# Reading a nanobody interface on an SGNH hydrolase-type esterase

The target is an SGNH hydrolase-type esterase domain-containing protein from Bacteroidota.

Target sequence: MLVRFREDVINLKPKAVVILAGTNDIAENTGSYDPDFTFGNITSMVKLAQANNIKVVLASVLPASAFRWRTSVQDVPNKIMQLNERLKNYAREQKLVYLDYHSALKNDQNGLSEDMAPDGVHPTPAAYKIMASLAQEALRKVLK

Starting nanobody, numbered sequentially and not by an antibody scheme: EVQLVESGGGLVQAGGSLRLSCVASGITLSGRFMAWYRQPPGNERDWVATILNAGTFYADSVKGRFTVSRDNAKNTLYLQMNSLEPEDTATYYCWDNRKNIWGQGTLVTVSS

Computed backbone of the complex, before any changes:
Amino acid sequence: MLVRFREDVINLKPKAVVILAGTNDIAENTGSYDPDFTFGNITSMVKLAQANNIKVVLASVLPASAFRWRTSVQDVPNKIMQLNERLKNYAREQKLVYLDYHSALKNDQNGLSEDMAPDGVHPTPAAYKIMASLAQEALRKVLK
Amino acid sequence: EVQLVESGGGLVQAGGSLRLSCVASGITLSGRFMAWYRQPPGNERDWVATILNAGTFYADSVKGRFTVSRDNAKNTLYLQMNSLEPEDTATYYCWDNRKNIWGQGTLVTVSS
Repeated sequence: MLVRFREDVINLKPKAVVILAGTNDIAENTGSYDPDFTFGNITSMVKLAQANNIKVVLASVLPASAFRWRTSVQDVPNKIMQLNERLKNYAREQKLVYLDYHSALKNDQNGLSEDMAPDGVHPTPAAYKIMASLAQEALRKVLK
Repeated sequence: EVQLVESGGGLVQAGGSLRLSCVASGITLSGRFMAWYRQPPGNERDWVATILNAGTFYADSVKGRFTVSRDNAKNTLYLQMNSLEPEDTATYYCWDNRKNIWGQGTLVTVSS
């Protein structure tokens, strides 16, 4: 994530960015999940964007109850909620707009329902429309 | 223990209007992520409209004609359907995201 952030975001010189990251880390798609390393990478992306005069919206990691392709990863809702608590606190301390997808979209299992994400992870077009509208409202707050 | 009960369906001529109701019990609707879906005869269930704290959202096919709303005092979700066309013929379902609970549906038939 951080390795490509300069090429994919900074060099495009946008006025603002929404940072939504952490799912791949918790799913262990890139190795064992280290919460401090993942949090550090996310905050480093925030600082890099700010150093380049890019406004930042920090988003919570989306709800997920499990990862079907890597069932050895357990305690998924709690790992997501623990990272989100750290992200929320960081956003408060740094006076960032926090886009709380997790609270807006979660079901009682702290995941996404099938109608929001058939595989529990990848949102439907309807879910993406809702997410895009929430992101647009958050971006208005930073682009004033 | 949680129930959603749709009503207000029926036969209506094209161009007409209809208001569907979804009465909830076992949950309080205020602030909840709720939606309407519909299933046309012989087809898969399609998303129609969503209401949550941040606002209301619509499928392109119904935008401008349908309005989702709720009355917290009556614990009821509504779908106001205007300018109905035969393509709107379907069984309409109310859905609660948090509990993943569906109603039994109410049939809407739009005649030409």

Every structure here, and every gain, loss or lack of change in binding, is a computed estimate rather than a measurement.

## CDR3 and CDR2 on the target's loop and helices

The binder's Asn97, in CDR3, hydrogen-bonds to a target loop through the backbone of Leu105 and Lys106 and through Ser113. With isoleucine in place of Asn97, is the target predicted to be held more firmly than by the starting design?

No, far less firmly, so the starting sequence remains the working design. No reliable bound arrangement emerges, probably because a hydrocarbon side chain cannot supply the amide's hydrogen bonds.

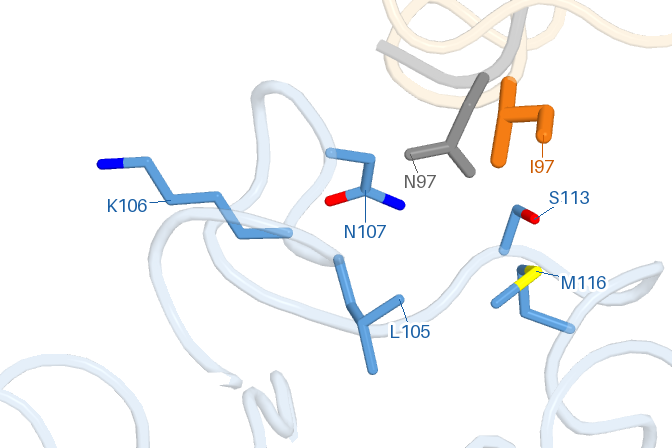
Isoleucine (orange) in place of Asn97 (gray), overlaid on the earlier pose, with target residues including Leu105, Lys106 and Ser113 in blue. Each close-up shows one of several predicted models, with close polar atoms joined by dashes; a bond that most other predictions lack is treated as absent in the text.

In CDR2, the binder's Phe57 rests against Ile130 and Ser133 of a target helix. Would you rate serine in place of Phe57 as positive, negative or null for predicted affinity?

Null, most likely, and the working design keeps phenylalanine. Serine only grazes the target's Lys129, Ile130 and Ser133, while the binder's Leu52 picks up target Leu134. That contact may offset the missing ring.

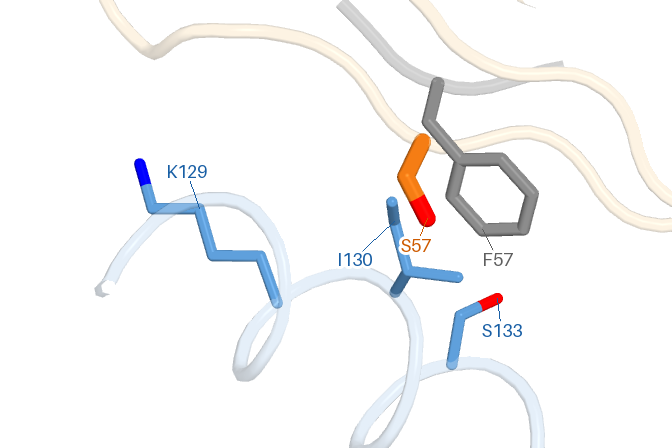
Serine in place of Phe57, with target Lys129, Ile130 and Ser133.

The binder's Thr50, also in CDR2, lies against target Ile130. True or false: with valine in place of Thr50, the nanobody is no longer predicted to bind as well as the working design?

False; it is predicted to bind far better, and this variant becomes the working design. Valine meets the same Ile130 with a methyl where the hydroxyl was, which probably suits that nonpolar neighbor. The binder's Trp47 gains contact with target Ile130 and a hydrogen bond to the backbone of target Ala126, and its Leu52 reaches target Ala104. Meanwhile the binder's Phe57, Asp60 and Trp95 let go of the target's Ile130, Lys129 and Ser113, respectively.

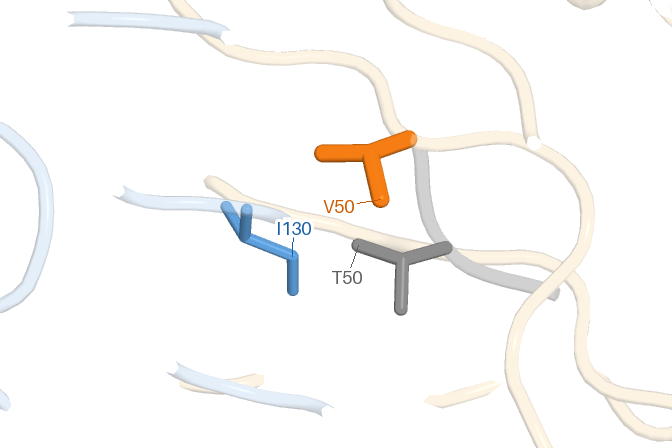
Valine in place of Thr50, with target Ile130.

The binder's Phe57 now lies along target Ser133, Leu134 and Glu137. True or false: compared with the working design, aspartate in place of Phe57 changes predicted binding very little?

False; predicted binding deteriorates sharply, and the edit is dropped. The variant has no dependable modelled position on the target. Since serine was tolerated earlier, the likelier trouble is a negative charge near the target's Glu137, more than the loss of the ring.

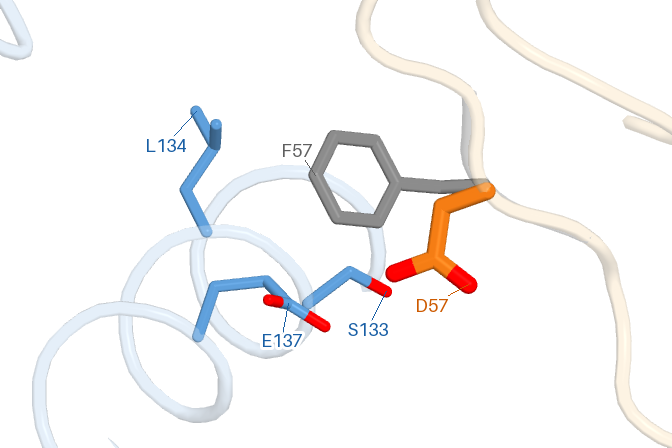
Aspartate in place of Phe57, overlaid on the earlier pose, with target Ser133, Leu134 and Glu137.

Consider isoleucine in place of Leu52, a binder CDR2 residue that touches target Ala104. Does it raise, lower or preserve modelled binding?

It lowers it, so leucine stays. Isoleucine touches both Ala104 and Leu134 on the target, but the binder's Trp47 loses its hydrogen bond to the backbone of target Ala126. Branching closer to the main chain may shift how the binder sits.

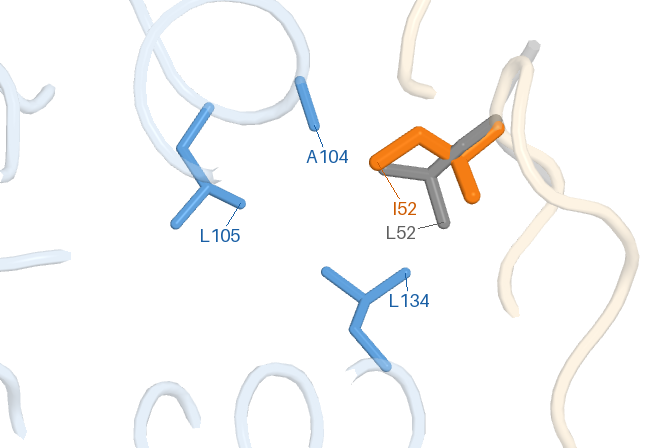
Isoleucine in place of Leu52, with target Ala104, Leu105 and Leu134.

## Polar contacts around the target's Asp108, Glu137 and Ser113

The binder's Arg98, in CDR3, lies against target Asp108, forming a salt bridge and a backbone-to-backbone hydrogen bond with it. Do you expect histidine in place of Arg98 to hold the target more firmly than the working design does?

Yes, the predicted hold is firmer, and histidine joins Val50 in the working design. Only the backbone hydrogen bond survives at this position, and the binder's Leu52 leaves target Ala104. The salt bridge appears dispensable, but the contacts do not explain the gain.

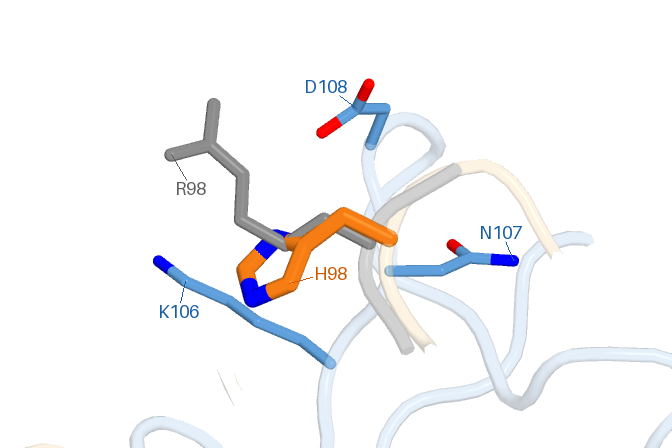
Histidine in place of Arg98, with target Lys106, Asn107 and Asp108.

The binder's Phe57 still covers target Ser133, Leu134 and Glu137. Is tyrosine in place of Phe57 positive, negative or null for computed affinity?

Most likely null, and the edit is not carried forward. The ring stays against target Ser133 and Leu134, and tyrosine hydrogen-bonds to Glu137. That bond may only repay the cost of taking both polar groups away from water.

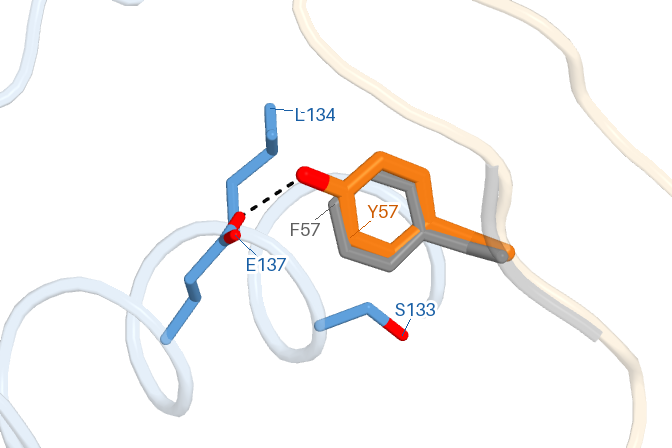
Tyrosine in place of Phe57, with target Ser133, Leu134 and Glu137.

The binder's Asn97 retains its hydrogen bonds to target Ser113 and the backbone of target Leu105 and Lys106. True or false: with serine in place of Asn97, predicted binding falls short of the working design's?

True, by a wide margin, so asparagine remains. No trustworthy complex is predicted. Serine is polar, but its single hydroxyl probably lacks the reach and the bonding groups to join all the amide's partners.

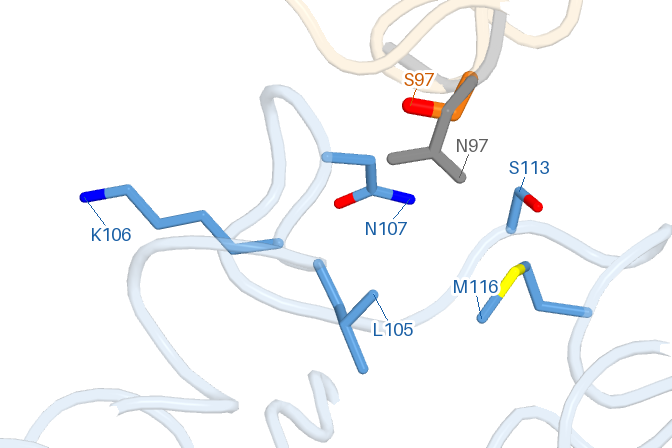
Serine in place of Asn97, with target residues including Leu105, Lys106 and Ser113.

## CDR1 and CDR3 around the target's Leu105 and Asp108

In CDR1, the binder's Phe33 nestles among the target's Leu105, Met116 and Ile130. True or false: threonine in place of Phe33 makes very little difference to modelled binding?

True, and the working design is unchanged. Threonine trades the nonpolar contacts for a hydrogen bond to the backbone of target Ala104, a residue the binder's Leu52 also regains. The binder's Trp47 gives up target Ala126 for Ser133, and its Val50 loses target Ile130. The gains and losses seem to cancel.

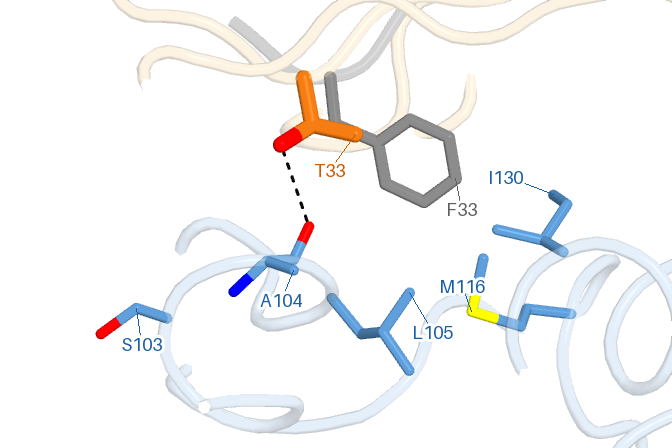
Threonine in place of Phe33, with target residues including Ala104, Leu105, Met116 and Ile130.

Consider leucine in place of Arg32, a binder CDR1 residue that only brushes target Asp108. Is predicted binding raised, lowered or preserved?

It is preserved, and arginine is kept. Leucine makes no lasting contact with the target, though the binder's Leu52 and His98 settle against target Ala104 and Asp108, respectively. Position 32 probably contributes little from the edge of the interface.

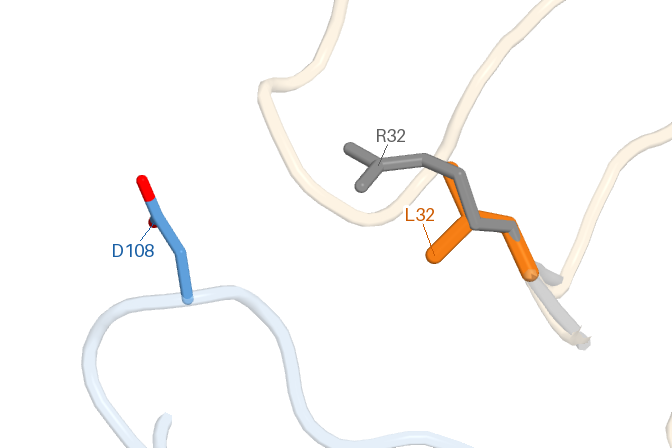
Leucine in place of Arg32, with target Asp108.

The binder's Lys99, in CDR3, leans on target Asp108 and forms a salt bridge with it. What do you think: does aspartate in place of Lys99 give a firmer predicted grip than the working design has?

No, a much weaker one, and lysine stays. The edit sets a negative charge beside the target's Asp108, so attraction likely turns to repulsion. The binder's Arg32 gains a salt bridge and its His98 a hydrogen bond to that aspartate, and its Trp95 meets target Asp115, but these apparently cannot compensate.

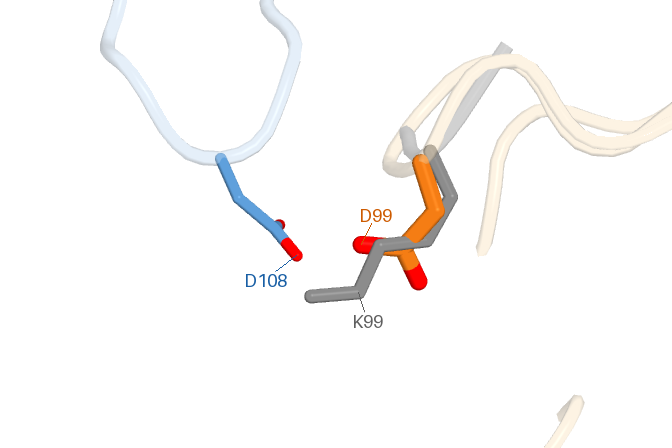
Aspartate in place of Lys99, with target Asp108.

## The nonpolar patch and its neighboring loop

In the working design, the binder's Leu52 sits against target Leu134. How would you rate serine in place of Leu52 for predicted affinity: positive, negative or null?

Strongly negative, most likely, and the edit is set aside. Serine just skims target Ala104. The binder's Asp46, Phe57 and Asn100 lose contacts with target Lys129, Glu137 and Asp115, respectively, although its Trp95 gains one with Asp115. A small polar side chain probably leaves this nonpolar spot underfilled, loosening the wider fit.

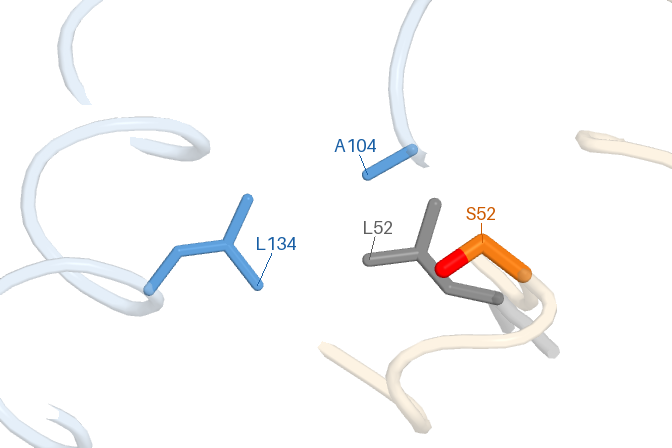
Serine in place of Leu52, with target Ala104 and Leu134.

The binder's Phe33 contacts target Leu105, Met116 and Ile130. True or false: with methionine in place of Phe33, the nanobody is expected to bind less well than the working design?

True, it is predicted to bind less well, so phenylalanine is retained. Methionine reaches the same residues, and the binder's His98 adds a hydrogen bond to target Asp108, but its Trp47 loses the one to target Ala126. A flexible chain may fill the site less snugly than the ring, without threonine's compensating bond to the target backbone.

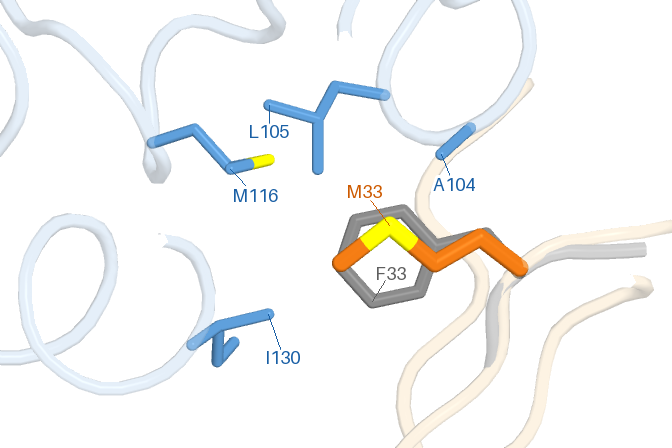
Methionine in place of Phe33, with target Ala104, Leu105, Met116 and Ile130.

The binder's Phe57 spans target Ser133, Leu134 and Glu137. True or false: tryptophan in place of Phe57 leaves computed binding close to that of the working design?

False; computed binding deteriorates greatly, and the edit is discarded. Tryptophan lies on target Lys129, Ile130 and Ser133 instead. The binder's Trp47 loses target Ile130 and its hydrogen bond to Ala126, and the salt bridge to target Lys129 passes from the binder's Asp46 to Asp60. Although the binder's Leu52 and Trp95 regain target Ala104 and Ser113, the larger ring seems to force a poorer seating.

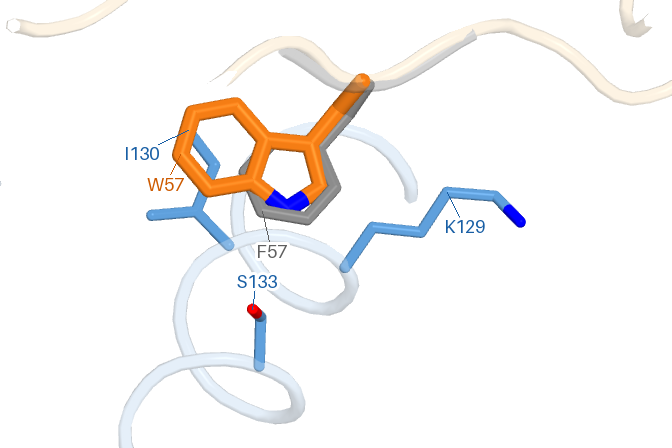
Tryptophan in place of Phe57, with the earlier binder overlaid on the new pose beside target Lys129, Ile130 and Ser133.

Consider tyrosine in place of Asn97, the binder residue bonded to target Leu105, Lys106 and Ser113. Does it raise, lower or preserve predicted binding?

It lowers it steeply, and the working design stands. The variant finds no convincing placement on the target. The ring is probably too bulky for this loop and, like isoleucine and serine, cannot reproduce the amide's hydrogen bonds.

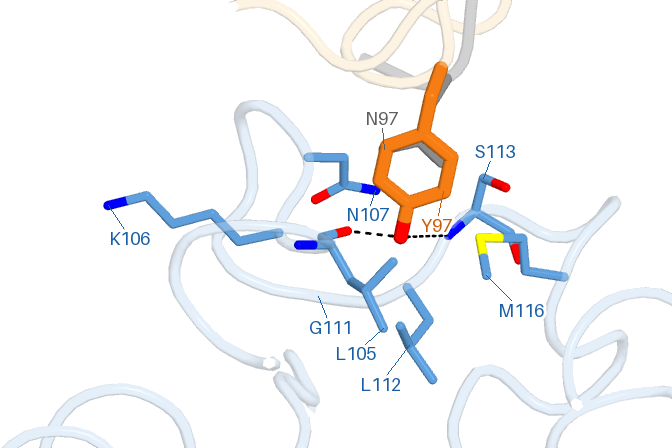
Tyrosine in place of Asn97, with target residues including Leu105, Lys106, Ser113 and Met116.

The ring of the binder's Phe33 sits among target Leu105, Met116 and Ile130. Would you expect isoleucine in place of Phe33 to leave the target more firmly bound than the working design does?

No, the predicted hold is far weaker, and the edit is not kept. There is no reliable bound structure whose contacts could explain this. Threonine also branches near the backbone and is tolerated, so isoleucine may fail by offering neither the flat ring nor a hydroxyl.

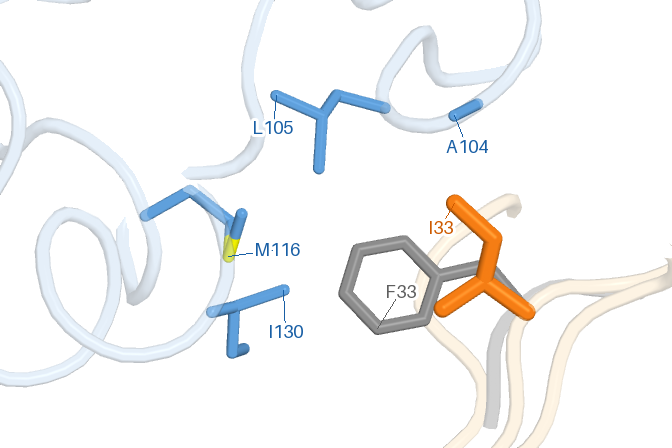
Isoleucine in place of Phe33, with target Ala104, Leu105, Met116 and Ile130.

## The whole interface

The best design carries valine in place of Thr50 and histidine in place of Arg98, and is predicted to bind far better than the starting nanobody.

Final sequence: EVQLVESGGGLVQAGGSLRLSCVASGITLSGRFMAWYRQPPGNERDWVAVILNAGTFYADSVKGRFTVSRDNAKNTLYLQMNSLEPEDTATYYCWDNHKNIWGQGTLVTVSS

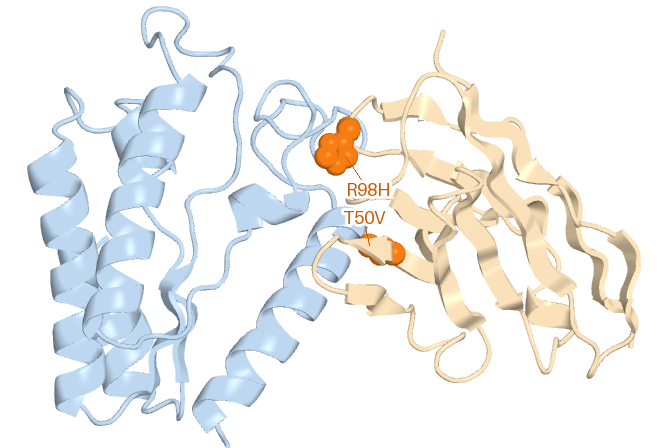
The final complex, with the target pale blue, the binder pale orange and its Val50 and His98 side chains as orange spheres.

Along the target's loop, the predictions favor asparagine at binder position 97, bonding to target Leu105, Lys106 and Ser113, and a positive lysine at 99, facing target Asp108. At binder position 98 they prefer histidine to arginine, with the backbone hydrogen bond intact.

Against the helices, they favor nonpolar side chains of the appropriate shape: binder Val50 on target Ile130, and binder Leu52 on target Leu134. Binder position 33 accepts phenylalanine or threonine, and 57 accepts phenylalanine or tyrosine, with serine tolerated in the starting design. The binder's Asp46, Trp47, Trp95, Asn100 and Trp102 also touch the target, but no variant tests them.

On the binder, the predictions argue against isoleucine, serine or tyrosine at 97, negative charge at 57 or 99, tryptophan at 57, isoleucine or serine at 52, and methionine or isoleucine at 33.